# Designing a minibinder for an E. coli restriction subunit

Let us begin with an isoleucine. It sits on a long helix, offering a hydrophobic surface in a neighbourhood full of lysines and arginines. That helix belongs to our target, restriction endonuclease subunit S from Escherichia coli, possibly represented here by a single domain.

The target sequence is: MKKNQLVTLGKHIDILSGCAFPSSGFNRNNGVPLIRIRDILSGKTETYYEGSYDLKYLIKKGDLLVGMDGDFNREYWKGTDALLNQRVCKITPNPETLDKNFLYHFLQKELDKIHATTDVVTVKHLSVKKIQDIKIRLPSLKEQKRIAAILDKADAIRQKREQAIKLNRPGNPGD

Our starting binder has 64 residues, forming two helices joined by a loop: RRRRRRRRRIMRQVNRVKRRMDRVMDRLLHGPPGSSGISLDDADERLDRSMRRLDELERALRAL

The predicted pose of the binder on its target:
């Protein structure tokens, strides 16, 4: 791999856009859980779908998802098997060139850049093409894995800081 | 009064840890790793120190 070259992300990922399932099949209790944008971060679904579907839309724990409206969040799916709605996409990196956890960390910063420059009519919209057109520097796979491990550590520190802030709330006395 | 002052002092230190961590993350995300493995080692060490410091600060907040 050439050092320090800027590459186009679309050459290193596969993007699956979700399906517009018929709303007549939606319910709260029966069938397969249906992932909506608001479910991505929690891994918890409130909507189910009864009806036919293509198995390619069945999302498994650990699949990398991106919300295509609003805040453009990415997250690993944490829930049970569930169907991919049209306002969410699944991103699968080519494992020979792009480490999934490196992508996970890098992607949110790039999505935030797109979000900051996206015009608003009612809600901000993200296109598959904008994801594909992201330019990144792609180090060796070994370096990607090391960088990702360091960034995992940084996320753990960030989580601990959030806990410390909660302890500092007004009216929350010490033990 | 004394307790509120201690709490503010601890929270300033928590925020300083956040700023140091943000700088490390920005360096890692802005491009490829530094020209040597030492910069990745340095980043790793700085994050380890930040984690230990945050543990200390959390314990101090619980003691208030």

The isoleucine is the target's Ile157, and both binder helices reach it. Every structure and outcome we will see comes from a predictive model, not a measurement, and real binding may differ. Each candidate is made from the best design so far and compared with it.

## 1. M11T/L40Y

With M11T/L40Y, predicted affinity is about the same, and we keep the starting design. In the binder's first helix, Met11 rests against the target's Ile165 and Asn168, while the shorter threonine finds no lasting partner. In the second helix, Tyr40 retains leucine's contacts with the target's Arg146 and Ile147, loses Ile150, and hydrogen-bonds to Glu143. The gains and losses may cancel, or neither replacement may matter much.

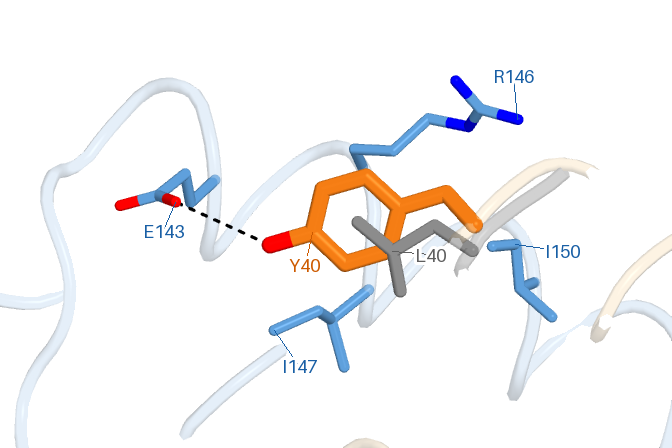
L40Y near the target's Glu143, Arg146, Ile147 and Ile150, with the old side chain gray, the new one orange and target residues blue. Here and below, any dashes link polar atoms that lie close in one sampled model; the text goes by what most predictions agree on, which may be fewer bonds.

## 2. M51E

M51E is predicted to bind far better, and it becomes the best design so far. Met51, in the binder's second helix, lies against the target's Ala156, Ile157 and Lys160. Glutamate keeps only Ile157, so the contacts alone do not explain the gain. Plausibly, a negative charge suits this strongly positive surface even without a salt bridge.

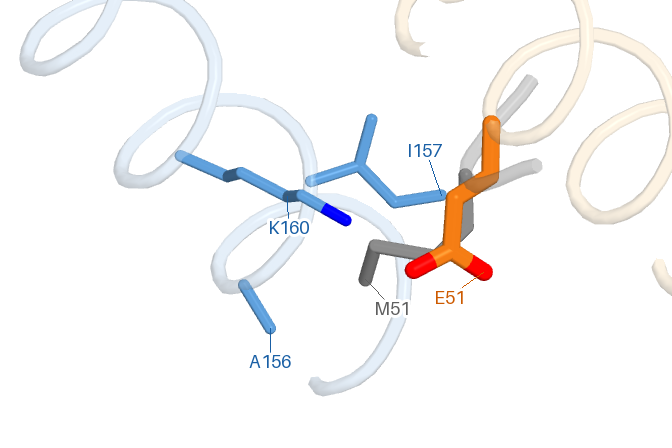
M51E beside the target's Ala156, Ile157 and Lys160.

## 3. D22P

D22P is predicted to destabilize the complex severely, so we drop it. Asp22, in the binder's first helix, forms a salt bridge with the target's Arg158, and proline makes no stable contact. Proline also lacks the backbone NH needed for helical hydrogen bonding, so it may distort the helix that presents the neighbouring side chains.

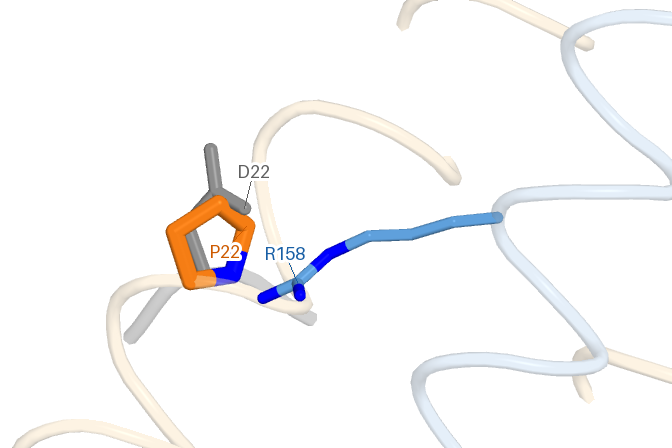
D22P opposite the target's Arg158.

## 4. D44E

D44E leaves predicted affinity essentially unchanged and is not adopted here. From the binder's second helix, Asp44 forms salt bridges with the target's Arg146 and Lys153 and touches Ile150. The longer glutamate lets go of Lys153 but keeps the others. Either acid appears to suit this positive patch.

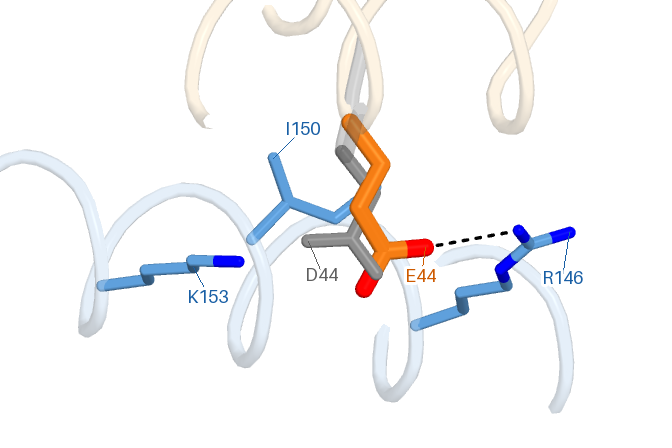
D44E among the target's Arg146, Ile150 and Lys153.

## 5. D22M

By the model, D22M is about as likely to bind as the best design so far, which stays in place. Methionine gives up the salt bridge and only grazes the target's Arg158, while the binder's Met21 moves against that arginine. Now think back to D22P. Both replacements remove the bridge, but methionine is comfortable in a helix, so proline's penalty probably comes from the backbone.

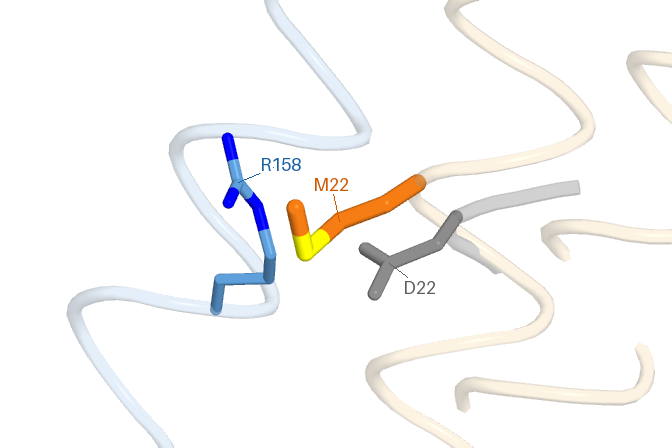
D22M opposite the target's Arg158.

## 6. D55E

For D55E, the prediction is no real change in binding, and we keep aspartate. This position in the binder's second helix trades a salt bridge with the target's Lys160 for one with Arg161. With positive partners so close together, acids of either length can apparently find one.

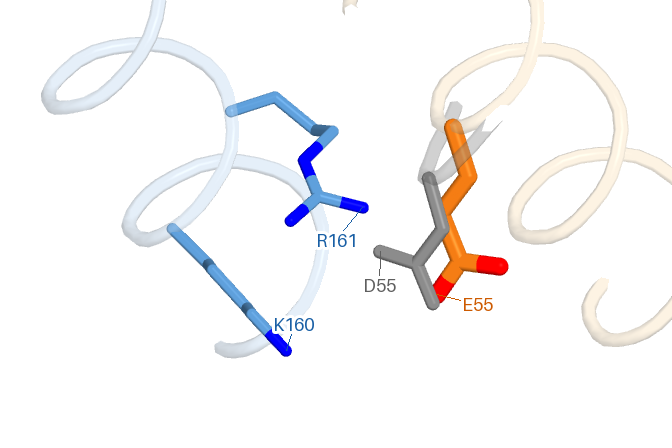
D55E near the target's Lys160 and Arg161.

## 7. L40P

L40P is predicted to stabilize the complex, and we carry it forward alongside M51E. Leucine touches the target's Arg146, Ile147 and Ile150, whereas proline touches only Arg146. Elsewhere, the binder's Leu29 exchanges the target's His105 for Phe102.

Why might proline help here? Position 40 sits at the start of the binder's second helix, where the missing NH costs little and the rigid ring may help set the backbone.

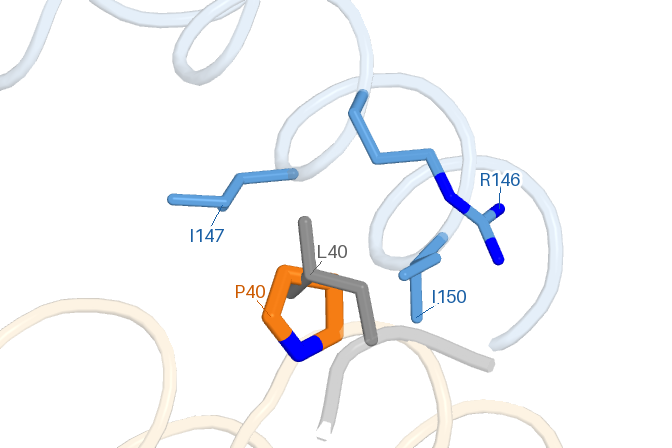
L40P beside the target's Arg146, Ile147 and Ile150.

## 8. M11I

Predicted affinity holds roughly level with M11I, and we retain methionine. The binder's Met11 reaches the target's Ile165, but isoleucine, like threonine earlier, has no persistent contact. This edge of the interface seems to contribute little.

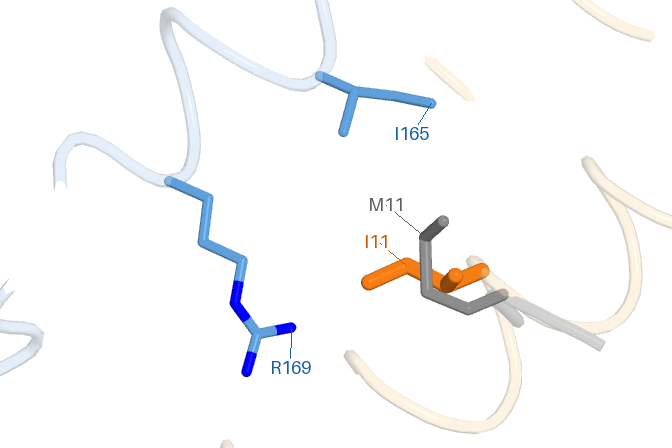
M11I near the target's Ile165 and Arg169.

## 9. M25Y

M25Y is predicted to bind neither better nor worse, and we leave it behind. Met25, in the binder's first helix, covers the target's Ile150, Leu151 and Ala154. Tyrosine keeps Leu151, reaches Lys109 and Arg158, and hydrogen-bonds to His105. Those new contacts may simply compensate for the hydrophobic ones it gives up.

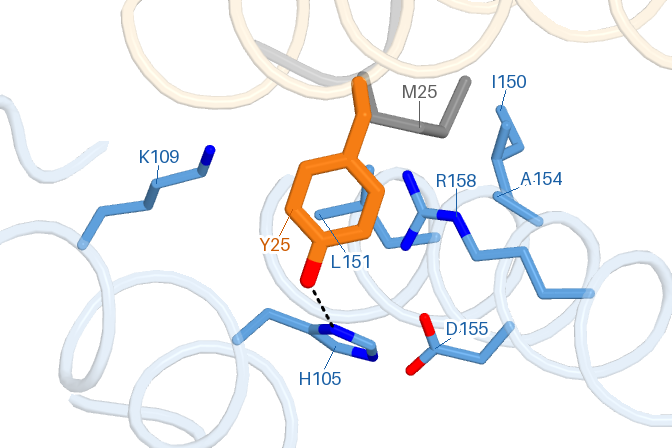
M25Y among the target's His105, Lys109, Ile150, Leu151, Ala154 and Arg158.

## 10. E51T

With E51T, predicted affinity decreases, so glutamate stays. Threonine still touches the target's Ile157, but the binder's Met21, Leu47 and Glu58 each lose some packing. Methionine, glutamate and threonine all reach Ile157, so that contact cannot be what separates them. Glutamate's charge is the likelier advantage, and threonine's branched side chain may also suit the helix less well.

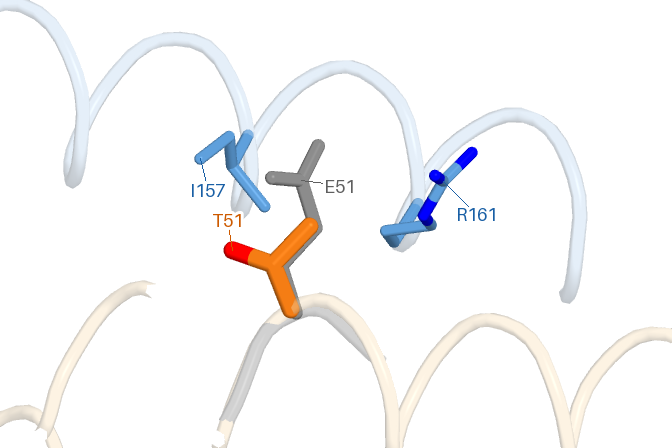
E51T near the target's Ile157 and Arg161.

## 11. L29Y/L47W

L29Y/L47W is far less likely to bind, by the model, and we discard it. The binder's Leu29 nestles against the target's Phe102, Phe106 and Leu151, while Leu47 lies on Ile150, Lys153 and Ala154. The candidate cannot be placed reliably on the target, so we have no new contacts to interpret. Large rings may crowd these hydrophobic sites, but we cannot tell which replacement is responsible.

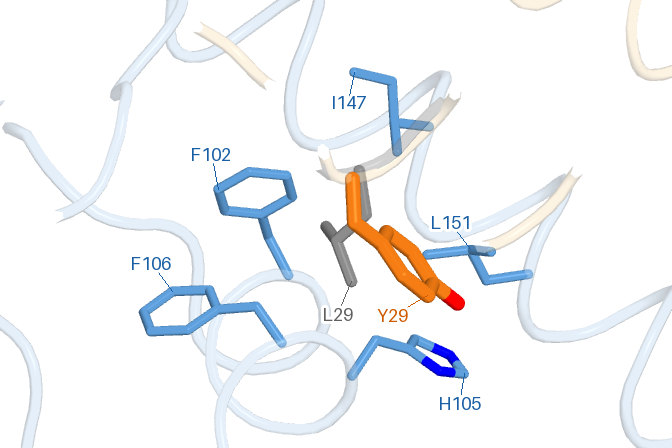
L29Y, laid onto the earlier design's pose, with the target's Phe102, His105, Phe106, Ile147 and Leu151.

## 12. K18M/D44E

Predicted affinity increases with K18M/D44E, and both replacements join the best design so far. Lys18, in the binder's first helix, only brushes the target's Glu162. Methionine instead lies along Arg158 and Arg161, whose side chains offer hydrocarbon surface below their charged tips. Glu44 preserves aspartate's salt bridges with Arg146 and Lys153, and its contact with Ile150.

Removing a positive charge beside arginines makes chemical sense, and D44E alone changed little on an earlier design. That points toward K18M, but without a candidate isolating it, the credit belongs to the pair.

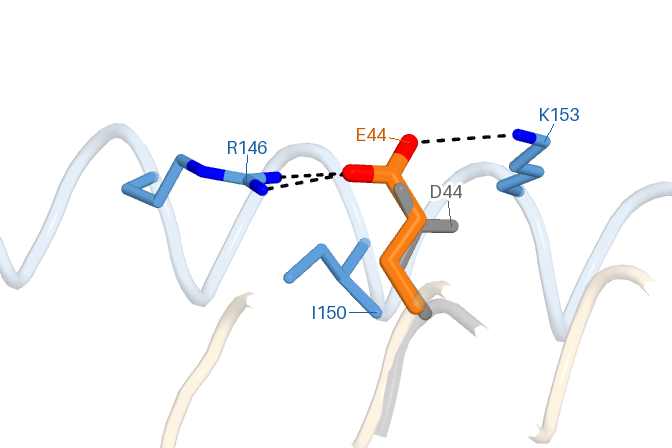
D44E among the target's Arg146, Ile150 and Lys153.

## 13. N15D/D26E

N15D/D26E makes no appreciable difference to predicted binding and is not kept. In the binder's first helix, Asn15 only skims the target's Arg161, and aspartate finds no steady partner. Glu26 maintains aspartate's salt bridge with the target's Lys109 and adds some packing against it. Evidently, an extra acid near this positive surface does not guarantee a predicted gain.

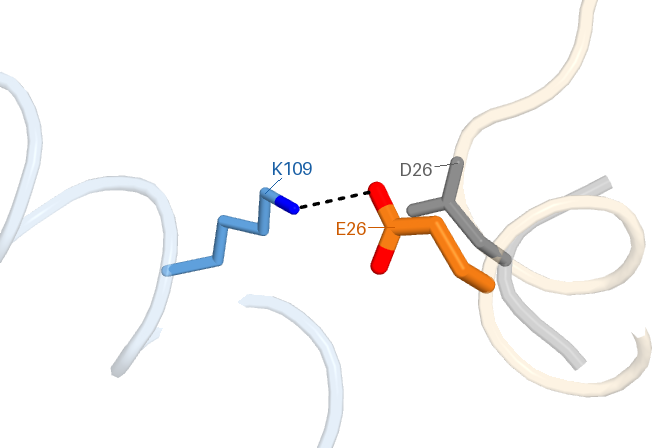
D26E beside the target's Lys109.

## 14. M25E

The complex is predicted to be about equally stable with M25E, so the binder keeps Met25. Glutamate still touches the target's Leu151 and Ala154 but loses Ile150. It forms a salt bridge with Arg158 while also approaching the negative Asp155. Attraction and repulsion may offset each other.

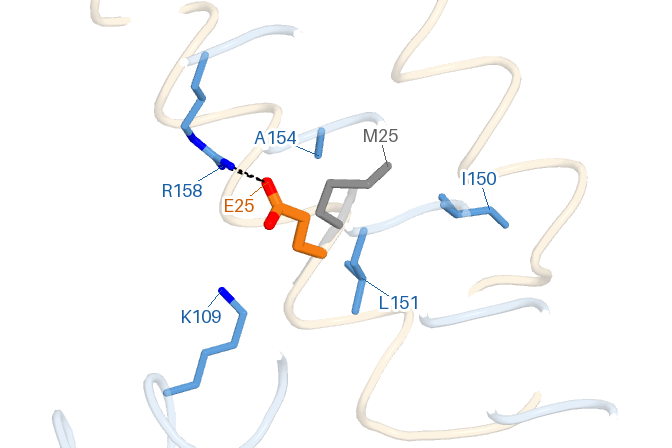
M25E among the target's Lys109, Ile150, Leu151, Ala154 and Arg158.

## 15. M21Y/P33H

M21Y/P33H is predicted to bind much worse, and neither replacement goes forward. In the binder's first helix, Tyr21 leaves methionine's place on the target's Ile157 for Ala154 and Arg158, hydrogen-bonding to the Ala154 backbone. In the binder's loop, Pro33 rests on the target's Asn4, while histidine makes a backbone hydrogen bond to it and touches Arg137 and Pro139.

Despite those new bonds, the binder's Met25 and Leu47 lose central packing. A bulky tyrosine or a looser loop could be the cause, and this candidate cannot distinguish them.

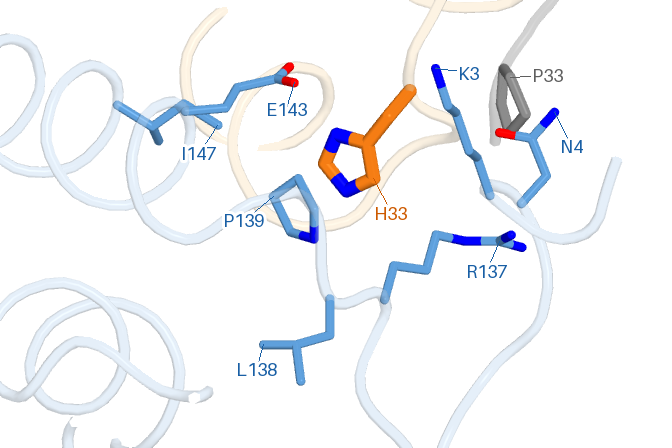
P33H near the target's Asn4, Arg137 and Pro139.

## 16. M25E/E58D

M25E/E58D leaves the binder about as likely to bind, by the model, and we set it aside. Glu25 again trades the target's Ile150 for a salt bridge with Arg158, close to Asp155. Late in the binder's second helix, Asp58 exchanges glutamate's contact with the target's Ala164 for a salt bridge with Arg161. The binder shifts on the target, so these bridges may be part of a different but equally workable fit.

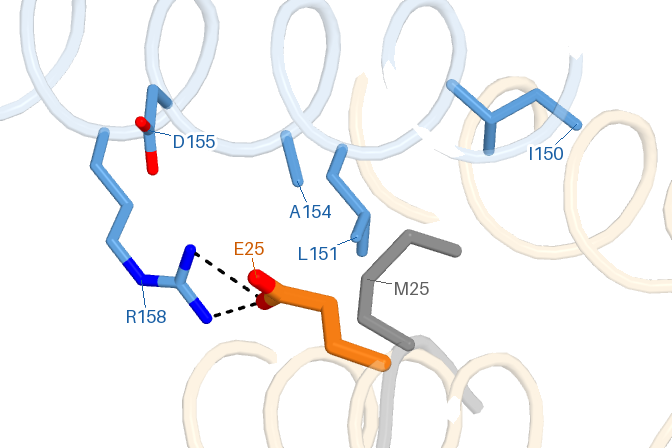
M25E among the target's Ile150, Leu151, Ala154, Asp155 and Arg158.

## 17. L47V/E58D

With L47V/E58D, predicted affinity again barely moves, and the best design so far stands. The binder's Leu47 spans the target's Ile150, Lys153, Ala154 and Ile157, while the smaller valine reaches only Lys153. Asp58 once more pairs with Arg161 in place of touching Ala164. That bridge may offset the lost packing, or position 47 may simply tolerate a smaller side chain.

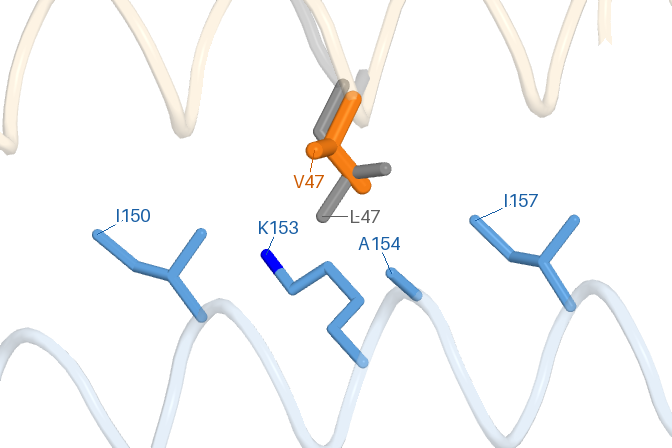
L47V beside the target's Ile150, Lys153, Ala154 and Ile157.

## What this target wants

The best design overall carries K18M/L40P/D44E/M51E. It is predicted to bind far better than the starting design, with a confidently modelled interface.

Its sequence is: RRRRRRRRRIMRQVNRVMRRMDRVMDRLLHGPPGSSGISPDDAEERLDRSERRLDELERALRAL

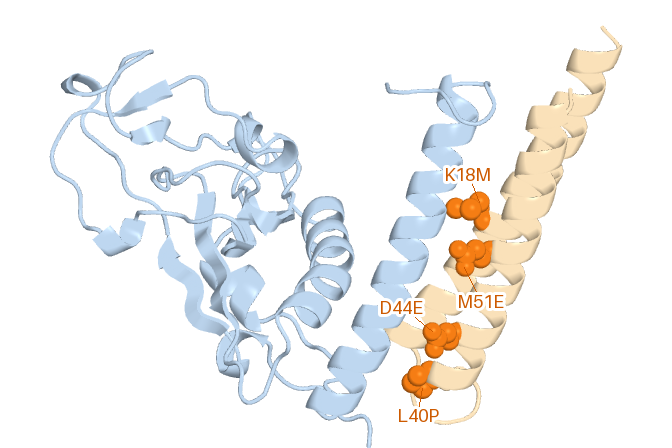
The final complex, with the target pale blue, the binder pale orange and side chains that differ from the start shown as orange spheres.

The predictions favor a hydrophobic centre bordered by acids. The binder's Met21, Met25, Leu28 and Leu47 cover the target's strip from Ile147 to Ile157, and Leu29 sits against Phe102, His105, Phe106 and Leu151. Flexible, nonaromatic side chains serve these positions, although position 25 also accepts tyrosine or glutamate.

At the border, the clearest predicted preference is for glutamate at binder position 51. Acids at 41, 44 and 48 meet the target's Arg146 and Lys153, while those at 22, 26 and 55 meet Arg158, Lys109 and Lys160. Where acid length is varied, it matters little. The model also favors proline at binder position 40, and methionine at 18 together with glutamate at 44.

The predictions argue against proline within the first helix, threonine at 51, and the aromatic combinations L29Y/L47W and M21Y/P33H. They also give us no reason to chase hydrogen bonds or salt bridges for their own sake, since several candidates gain them with no predicted benefit.